The target was a DUF4878 domain-containing protein from Rhodococcus. The site of interest spanned helices, strands and loops, mixing aromatic and other hydrophobic side chains with serines and charged residues.

Target sequence: MNLAGIRGRRTLAAMTLLGALAAAVGCSGESEPSAESQISAVVGKSFEFMAARDWESVDSTQCSSMRSESPRVDESPFDDTLASLRLDGVENIVVNGDSATADTRHYSTEDPSRMMREDITLIKENGAWVVC

Starting nanobody (VHH): EVQLVESGGGLVQPGGSLRLSCAASGFTSSIFYSIGWVRRAPGKGEELVARIIPFLGATYYADSVKGRFTISADISKNTAYLQMNSLRVEDTAVYYCARWPLGVSDINGADIWGQGTLVTVSS

Modelled complex:
């Protein structure tokens, strides 16, 4: 039972597990998405949450100065319009340190043939990119 | 850092017109806000007059001003406008520009307020 032994099996497995854990955990810089990818992702989540009418989660995609500090109590007259928006793409991302600009390409399900484009700004806040 | 600077108030006769401006200083373009006006008449509470989402051009008006007032925005100048036509004595009030986080309907939910601009309509 001496897989130099058996640890050879288990050593191989342990080396694999240890190697995998060390590689997976220790490679923070290499495993992190680019700022551009993170910016595209947070903008995408903003539109997904609006489409779902999940206004609290929309707040989580915004910088702290843009968030509501009070619980939502009533429907907004804009809820239907916002929930109709769909993101087609995020372009022209320019990153400068902890700030960025980008262009959204989006449409409304009420008029899907009309593509809209708008400039947005983002900041990195507590290690995460948020729309500001 | 973000400030709302108002202008355009004054004294007018009934039937006259005024245009209020609300310029954002340090204002960032974002899809997640609305901007508009709240007015407070002497001895009365606050009334939401009009709101716009500048990103979309979507608007809301109080019933008391529909057809007479028009809200608009120029995103490139970070400025909202309230065109007030066919003014009446009951439109006399201090007009406050304000910004709301998206999805907020309550007047007190505004997170940034201007200084207020007096509009007096006298006959």
């Amino acid at each position: 039972m001496n897989l130099a032994g058996i640890r050879g099996r288990r050593t191989l497995a342990a080396m694999t597990l240890l190697g995998a854990l060390a590689a997976a955990v220790g490679c923070s810089g290499e495993s992190e998405p680019s700022a551009e990818s993170q910016i595209s992702a947070v903008v995408g989540k903003s539109f997904e949450f609006m489409a779902a009418r999940d206004w609290e989660s929309v707040d989580s995609t915004q910088c702290s100065s843009m968030r509501s500090e009070s619980p939502r109590v009533d429907e907004s007259p804009f809820d239907d319009t916002l929930a109709s928006l769909r993101l087609d793409g995020v372009e022209n991302i320019v990153v400068n340190g902890d700030s960025a600009t980008a262009d959204t390409r989006h449409y409304s399900t009420e008029d899907p043939s009309r593509m809209m484009r708008e400039d947005i700004t983002l900041i990195k806040e507590n290690g995460a990119w948020v729309v500001c | 850092e973000v400030q709302l600077v108002e202008s355009g108030g004054g004294l007018v006769q009934p039937g006259g017109s005024l245009r209020l401006s609300c310029a954002a200083s340090g204002f960032t373009s974002s899809i997640f806000y609305s901007i508009g006006w709240v007015r407070r008449a002497p001895g009365k509470g606050e009334e939401l007059v009009a709101r716009i989402i500048p990103f979309l051009g979507a608007t809301y008006y109080a019933d008391s001003v529909k057809g007479r007032f028009t809200i608009s925005a120029d995103i490139s100048k970070n400025t909202a406008y309230l065109q007030m036509n066919s003014l009446r004595v009951e439109d006399t009030a201090v007009y406050y520009c304000a910004r709301w986080p998206l999805g907020v309907s309550d007047i007190n939910g505004a997170d940034i307020w201007g200084q207020g601009t007096l509009v007096t309509v006298s006959s």

All structures and outcomes here were computed, and none was checked by experiment. Numbering runs sequentially along each chain rather than by an antibody scheme. Every change was made to the binder's working design, the best version so far, which at first had no reliable pose on the target.

Step 1 tried S30D+F32T in CDR1, and the result was predicted to bind worse. The pair added a negative charge and removed an aromatic ring, but neither version docked convincingly, so contacts could not explain the decline.

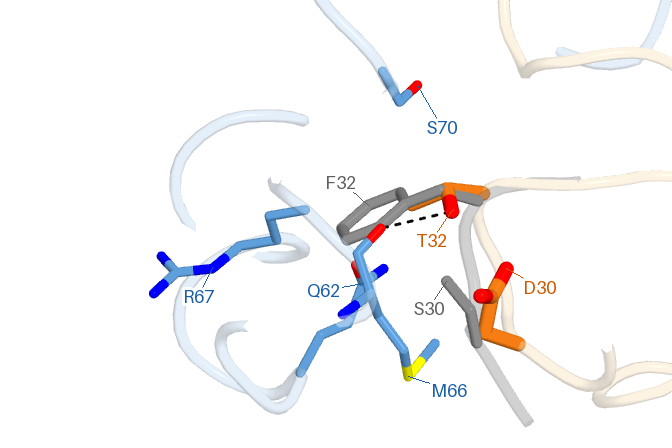
S30D+F32T near target Q62, M66 and R67, with the old binder laid onto the new pose, old side chains in gray, new ones in orange and target residues in blue. Dashes in these pictures mark polar contacts in a single prediction; the description keeps to bonds found in a majority of the models.

In step 2, F32H+S105A also gave worse predicted binding. It made a CDR1 ring more polar and took a hydroxyl from CDR3, again without a dependable pose to interpret.

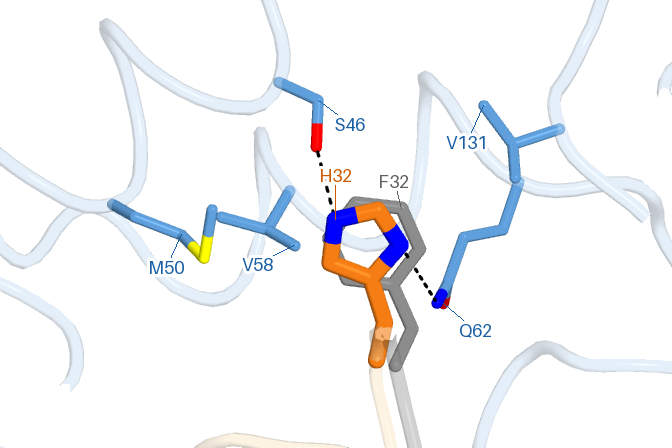
F32H with target M50, V58, Q62 and V131.

With I31V+A58F, step 3 was likewise predicted to bind worse. Trimming a CDR1 side chain and enlarging one in CDR2 left the placement uncertain, and the starting sequence stayed.

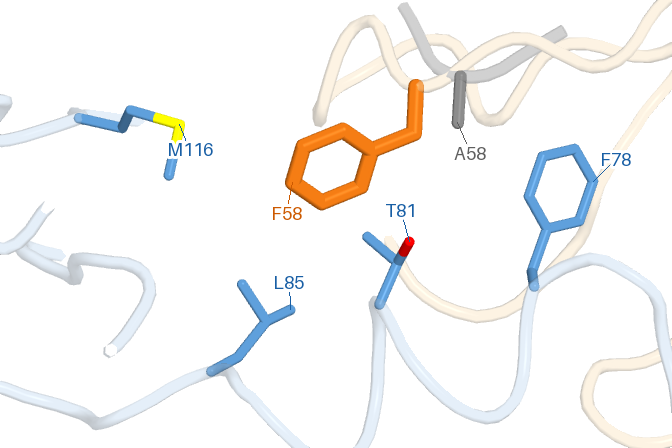
A58F beside target F78, T81 and L85.

Step 4 made S105A+G109A in CDR3, which was predicted to bind better and became the working design. A credible pose appeared, with binder A105 resting against target D74 and S76. Binder A109 had no consistent partner, though alanine may have steadied the loop by allowing fewer backbone shapes than glycine. Neither change could take sole credit.

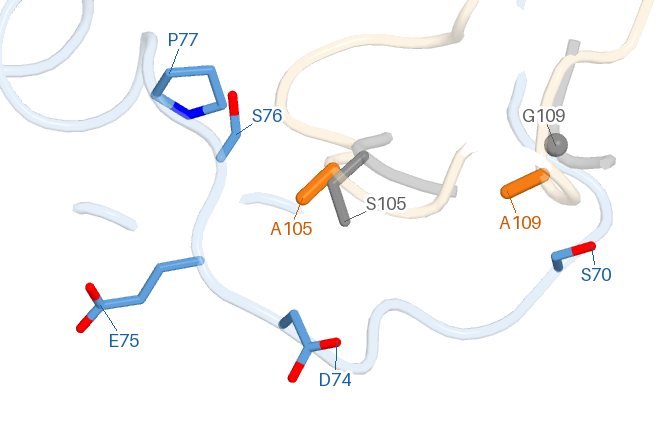
S105A+G109A near target S70, D74 and S76.

Step 5, W100Y+I107V, was predicted to bind better and was carried forward. Neither CDR3 position held a stable contact with the target before or after, so the smaller side chains probably acted indirectly. In CDR1, binder S30 and the backbone of I31 gained hydrogen bonds to target E118, against which I31 also packed. Binder L56 left target L85.

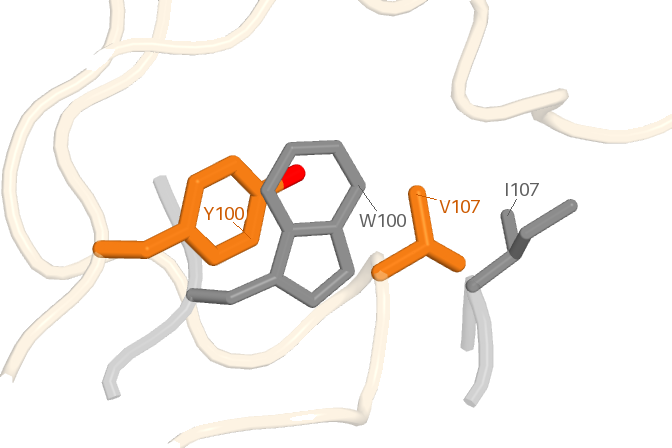
W100Y+I107V, with no target residue near enough to draw.

Y100W+A105F, in step 6, made predicted binding far worse. The restored tryptophan still had no regular partner, while binder F105 lay against target S76 and P77, whereas alanine had met D74. Binder I31 lost its hold on target E118, and binder S34 left target F78. Extra bulk in CDR3 may have disturbed the fit elsewhere.

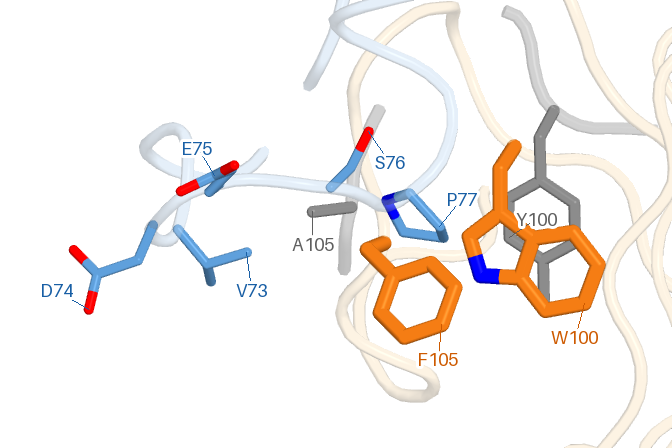
Y100W+A105F with target D74, S76 and P77.

Step 7 introduced V104T+D106N and was predicted to bind worse. Binder V104 had only grazed target S76, and threonine extended that light touch to S68 and R72. Binder N106 brushed target V73 and D74, where aspartate had made no lasting contact. These faint gains apparently failed to offset lost hydrophobic packing on target I120, M66 and V58.

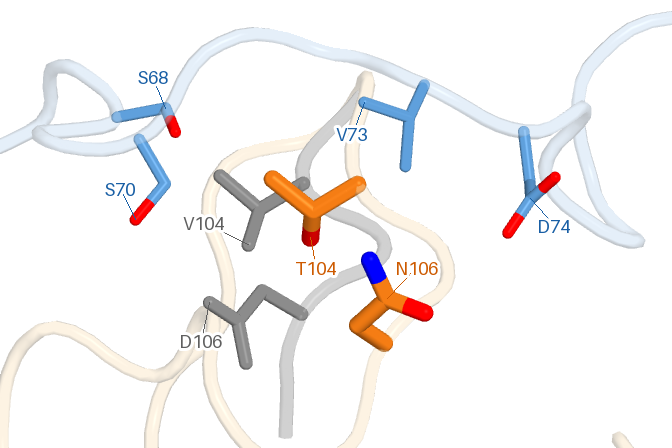
V104T+D106N near target S68, S70, V73 and D74.

In step 8, P101R+A105L was predicted to bind far worse. Binder P101 had rested on target M66, and binder A105 on target D74. With larger side chains at both CDR3 positions, no trustworthy pose remained to show which mattered more.

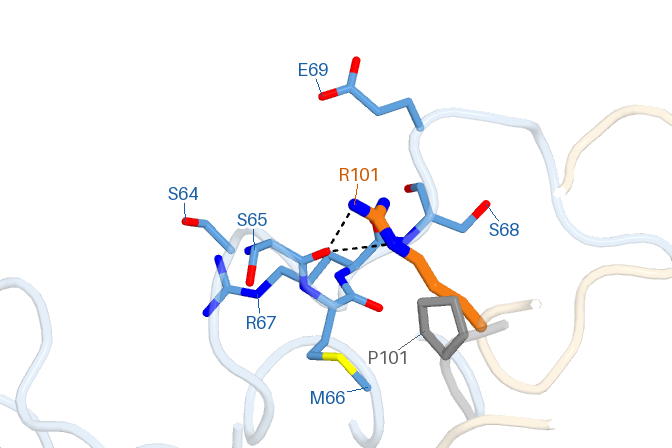
P101R alongside target residues S64 to E69.

Step 9 paired S30T+I53R, and predicted binding was again far worse, with no reliable pose. Binder S30 had hydrogen-bonded to target E118, while I53 in CDR2 had packed against target F78. A charged arginine was plausibly a poor substitute in that hydrophobic contact, though threonine's extra methyl could also have interfered.

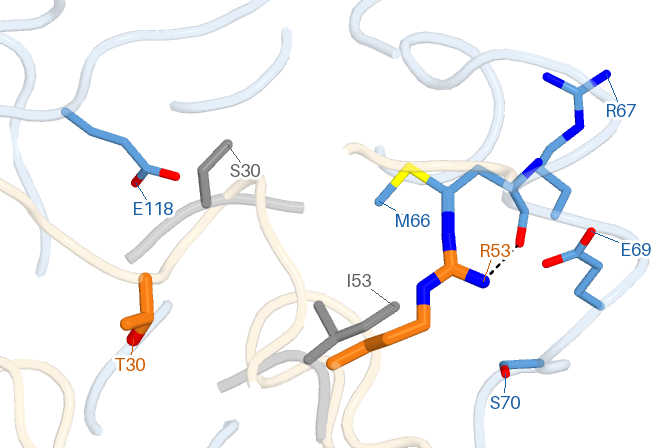
S30T+I53R near target M66, R67 and E118, with the old binder laid onto the new pose.

For step 10, I31F+L56M was predicted to bind much worse. Binder F31 kept isoleucine's contact with target F47 but exchanged L85 and E118 for T104, I120 and V131. Binder position 56, in CDR2, moved from target M116 to T81 and L85. The pose shifted, costing binder F32, S34 and P101 some of their packing. The new side chains found partners, seemingly at the expense of the wider fit.

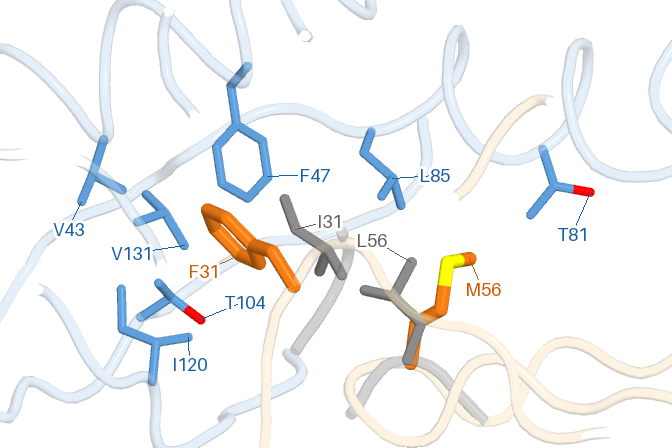
I31F+L56M among target F47, T81, L85 and I120, with the old binder laid onto the new pose.

Step 11 brought Y33K+D111S and worse predicted binding. Binder K33 leaned on target M66 as tyrosine had, while binder S111 gave up aspartate's faint contact with target S65 and M66. The hydrogen bond from binder S30 to target E118 also disappeared, which may have contributed.

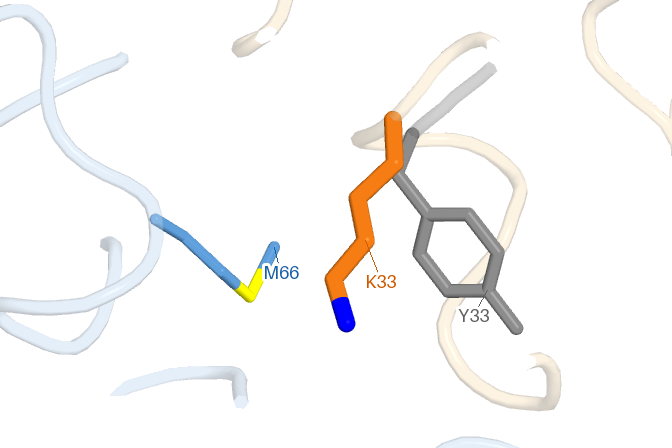
Y33K next to target M66.

A58M+G103W, in step 12, was predicted to bind far worse. Binder A58 had sat against target F78, and the backbone of binder G103 had hydrogen-bonded to target R72. Afterward, the binder could not be placed with confidence, perhaps because space was tight or CDR3 needed glycine's flexibility.

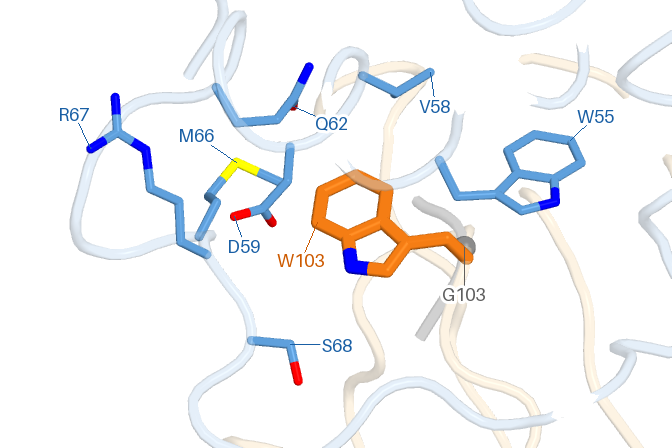
G103W among target W55, V58, Q62 and M66.

Step 13 made P101R alone, which was predicted to bind worse. Arginine traded proline's contact with target M66 for D59, R67 and S68, forming a salt bridge with D59. Meanwhile, binder S30 lost its hydrogen bond to target E118. Proline may have supported a loop shape worth more than the new charge pair.

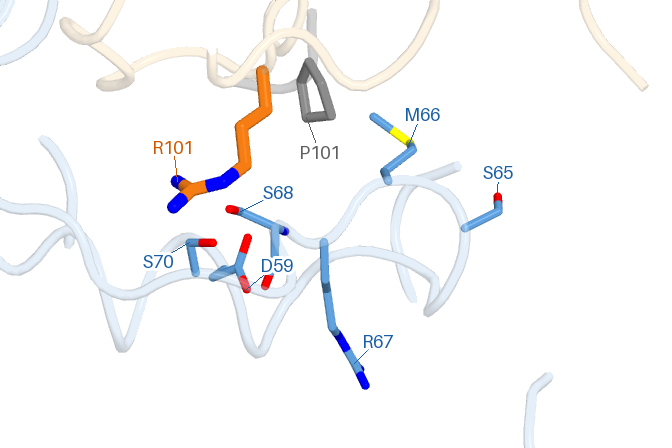
P101R with target D59, M66, R67 and S68.

In step 14, S29N+F55L was also predicted to bind worse. Binder position 29 only skimmed the target in either form. In CDR2, F55 had spread across target M116, R117 and E118, whereas leucine reached only E118, suggesting that the broad ring covered this surface better. Binder I31 lost its E118 contacts too.

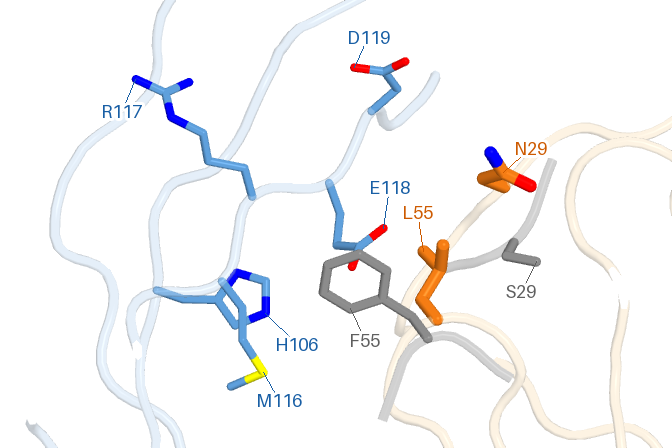
S29N+F55L near target M116, R117, E118 and D119.

Step 15 made R51L in CDR2, which was predicted to bind better and was kept. Both side chains packed against target F78, but leucine did so without bringing a charge to that hydrophobic patch, a plausible advantage. The pose shifted, and binder I31, F32 and F55 gained target M50, V58 and F47, respectively. The backbone bond from binder I31 to target E118 vanished, as did binder F32's contact with target I120, so neither was indispensable.

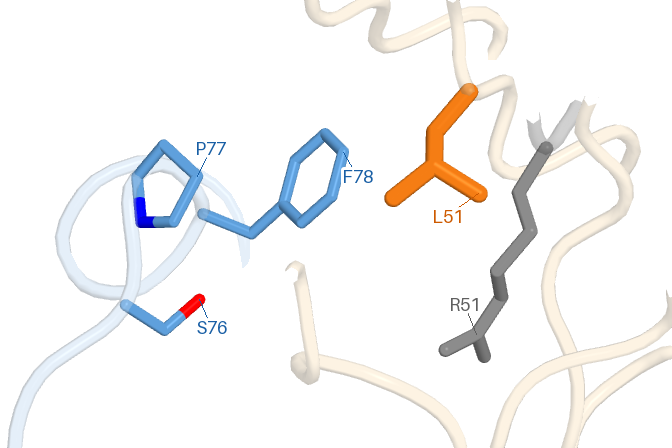
R51L beside target S76, P77 and F78.

The best design overall carried R51L+W100Y+S105A+I107V+G109A. It was predicted to bind far better than the start, although confidence in its modelled interface was only moderate.

Final sequence: EVQLVESGGGLVQPGGSLRLSCAASGFTSSIFYSIGWVRRAPGKGEELVALIIPFLGATYYADSVKGRFTISADISKNTAYLQMNSLRVEDTAVYYCARYPLGVADVNAADIWGQGTLVTVSS

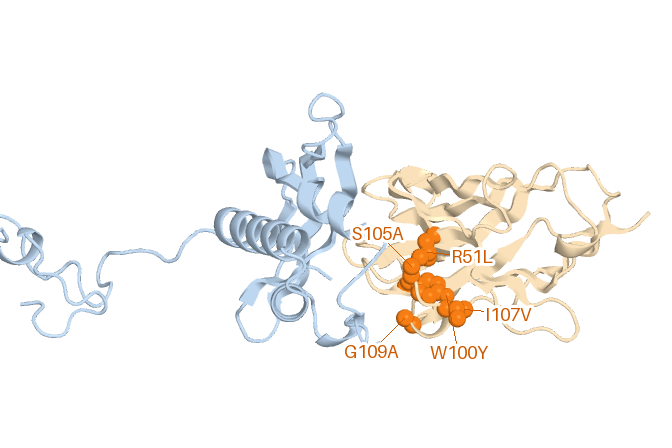
The final complex, with the target in pale blue, the binder in pale orange and side chains that differ from the start as orange spheres.

Against this target, the predictions favored hydrophobic contacts from all three CDRs. Binder L51, I53, A58 and Y60 gathered around target F78, where leucine suited position 51 better than arginine. Binder I31 and aromatic F55 covered target F47 and M50, binder F32 met target V58 and V131, and binder L102 lay against target M50, W55 and L82.

Small polar side chains added hydrogen bonds: binder T28 and S29 to the backbone of target C132, binder S30 to target E118, and binder D111 to target S68. CDR3 fared best with proline at 101 and small residues at 103, 105 and 109. The predictions disfavored arginine at 101 even with a salt bridge. Less certainly, because the changes came in pairs, they argued against charge at 53, replacing phenylalanine at 32 or 55, and adding bulk at 31, 58, 103 or 105.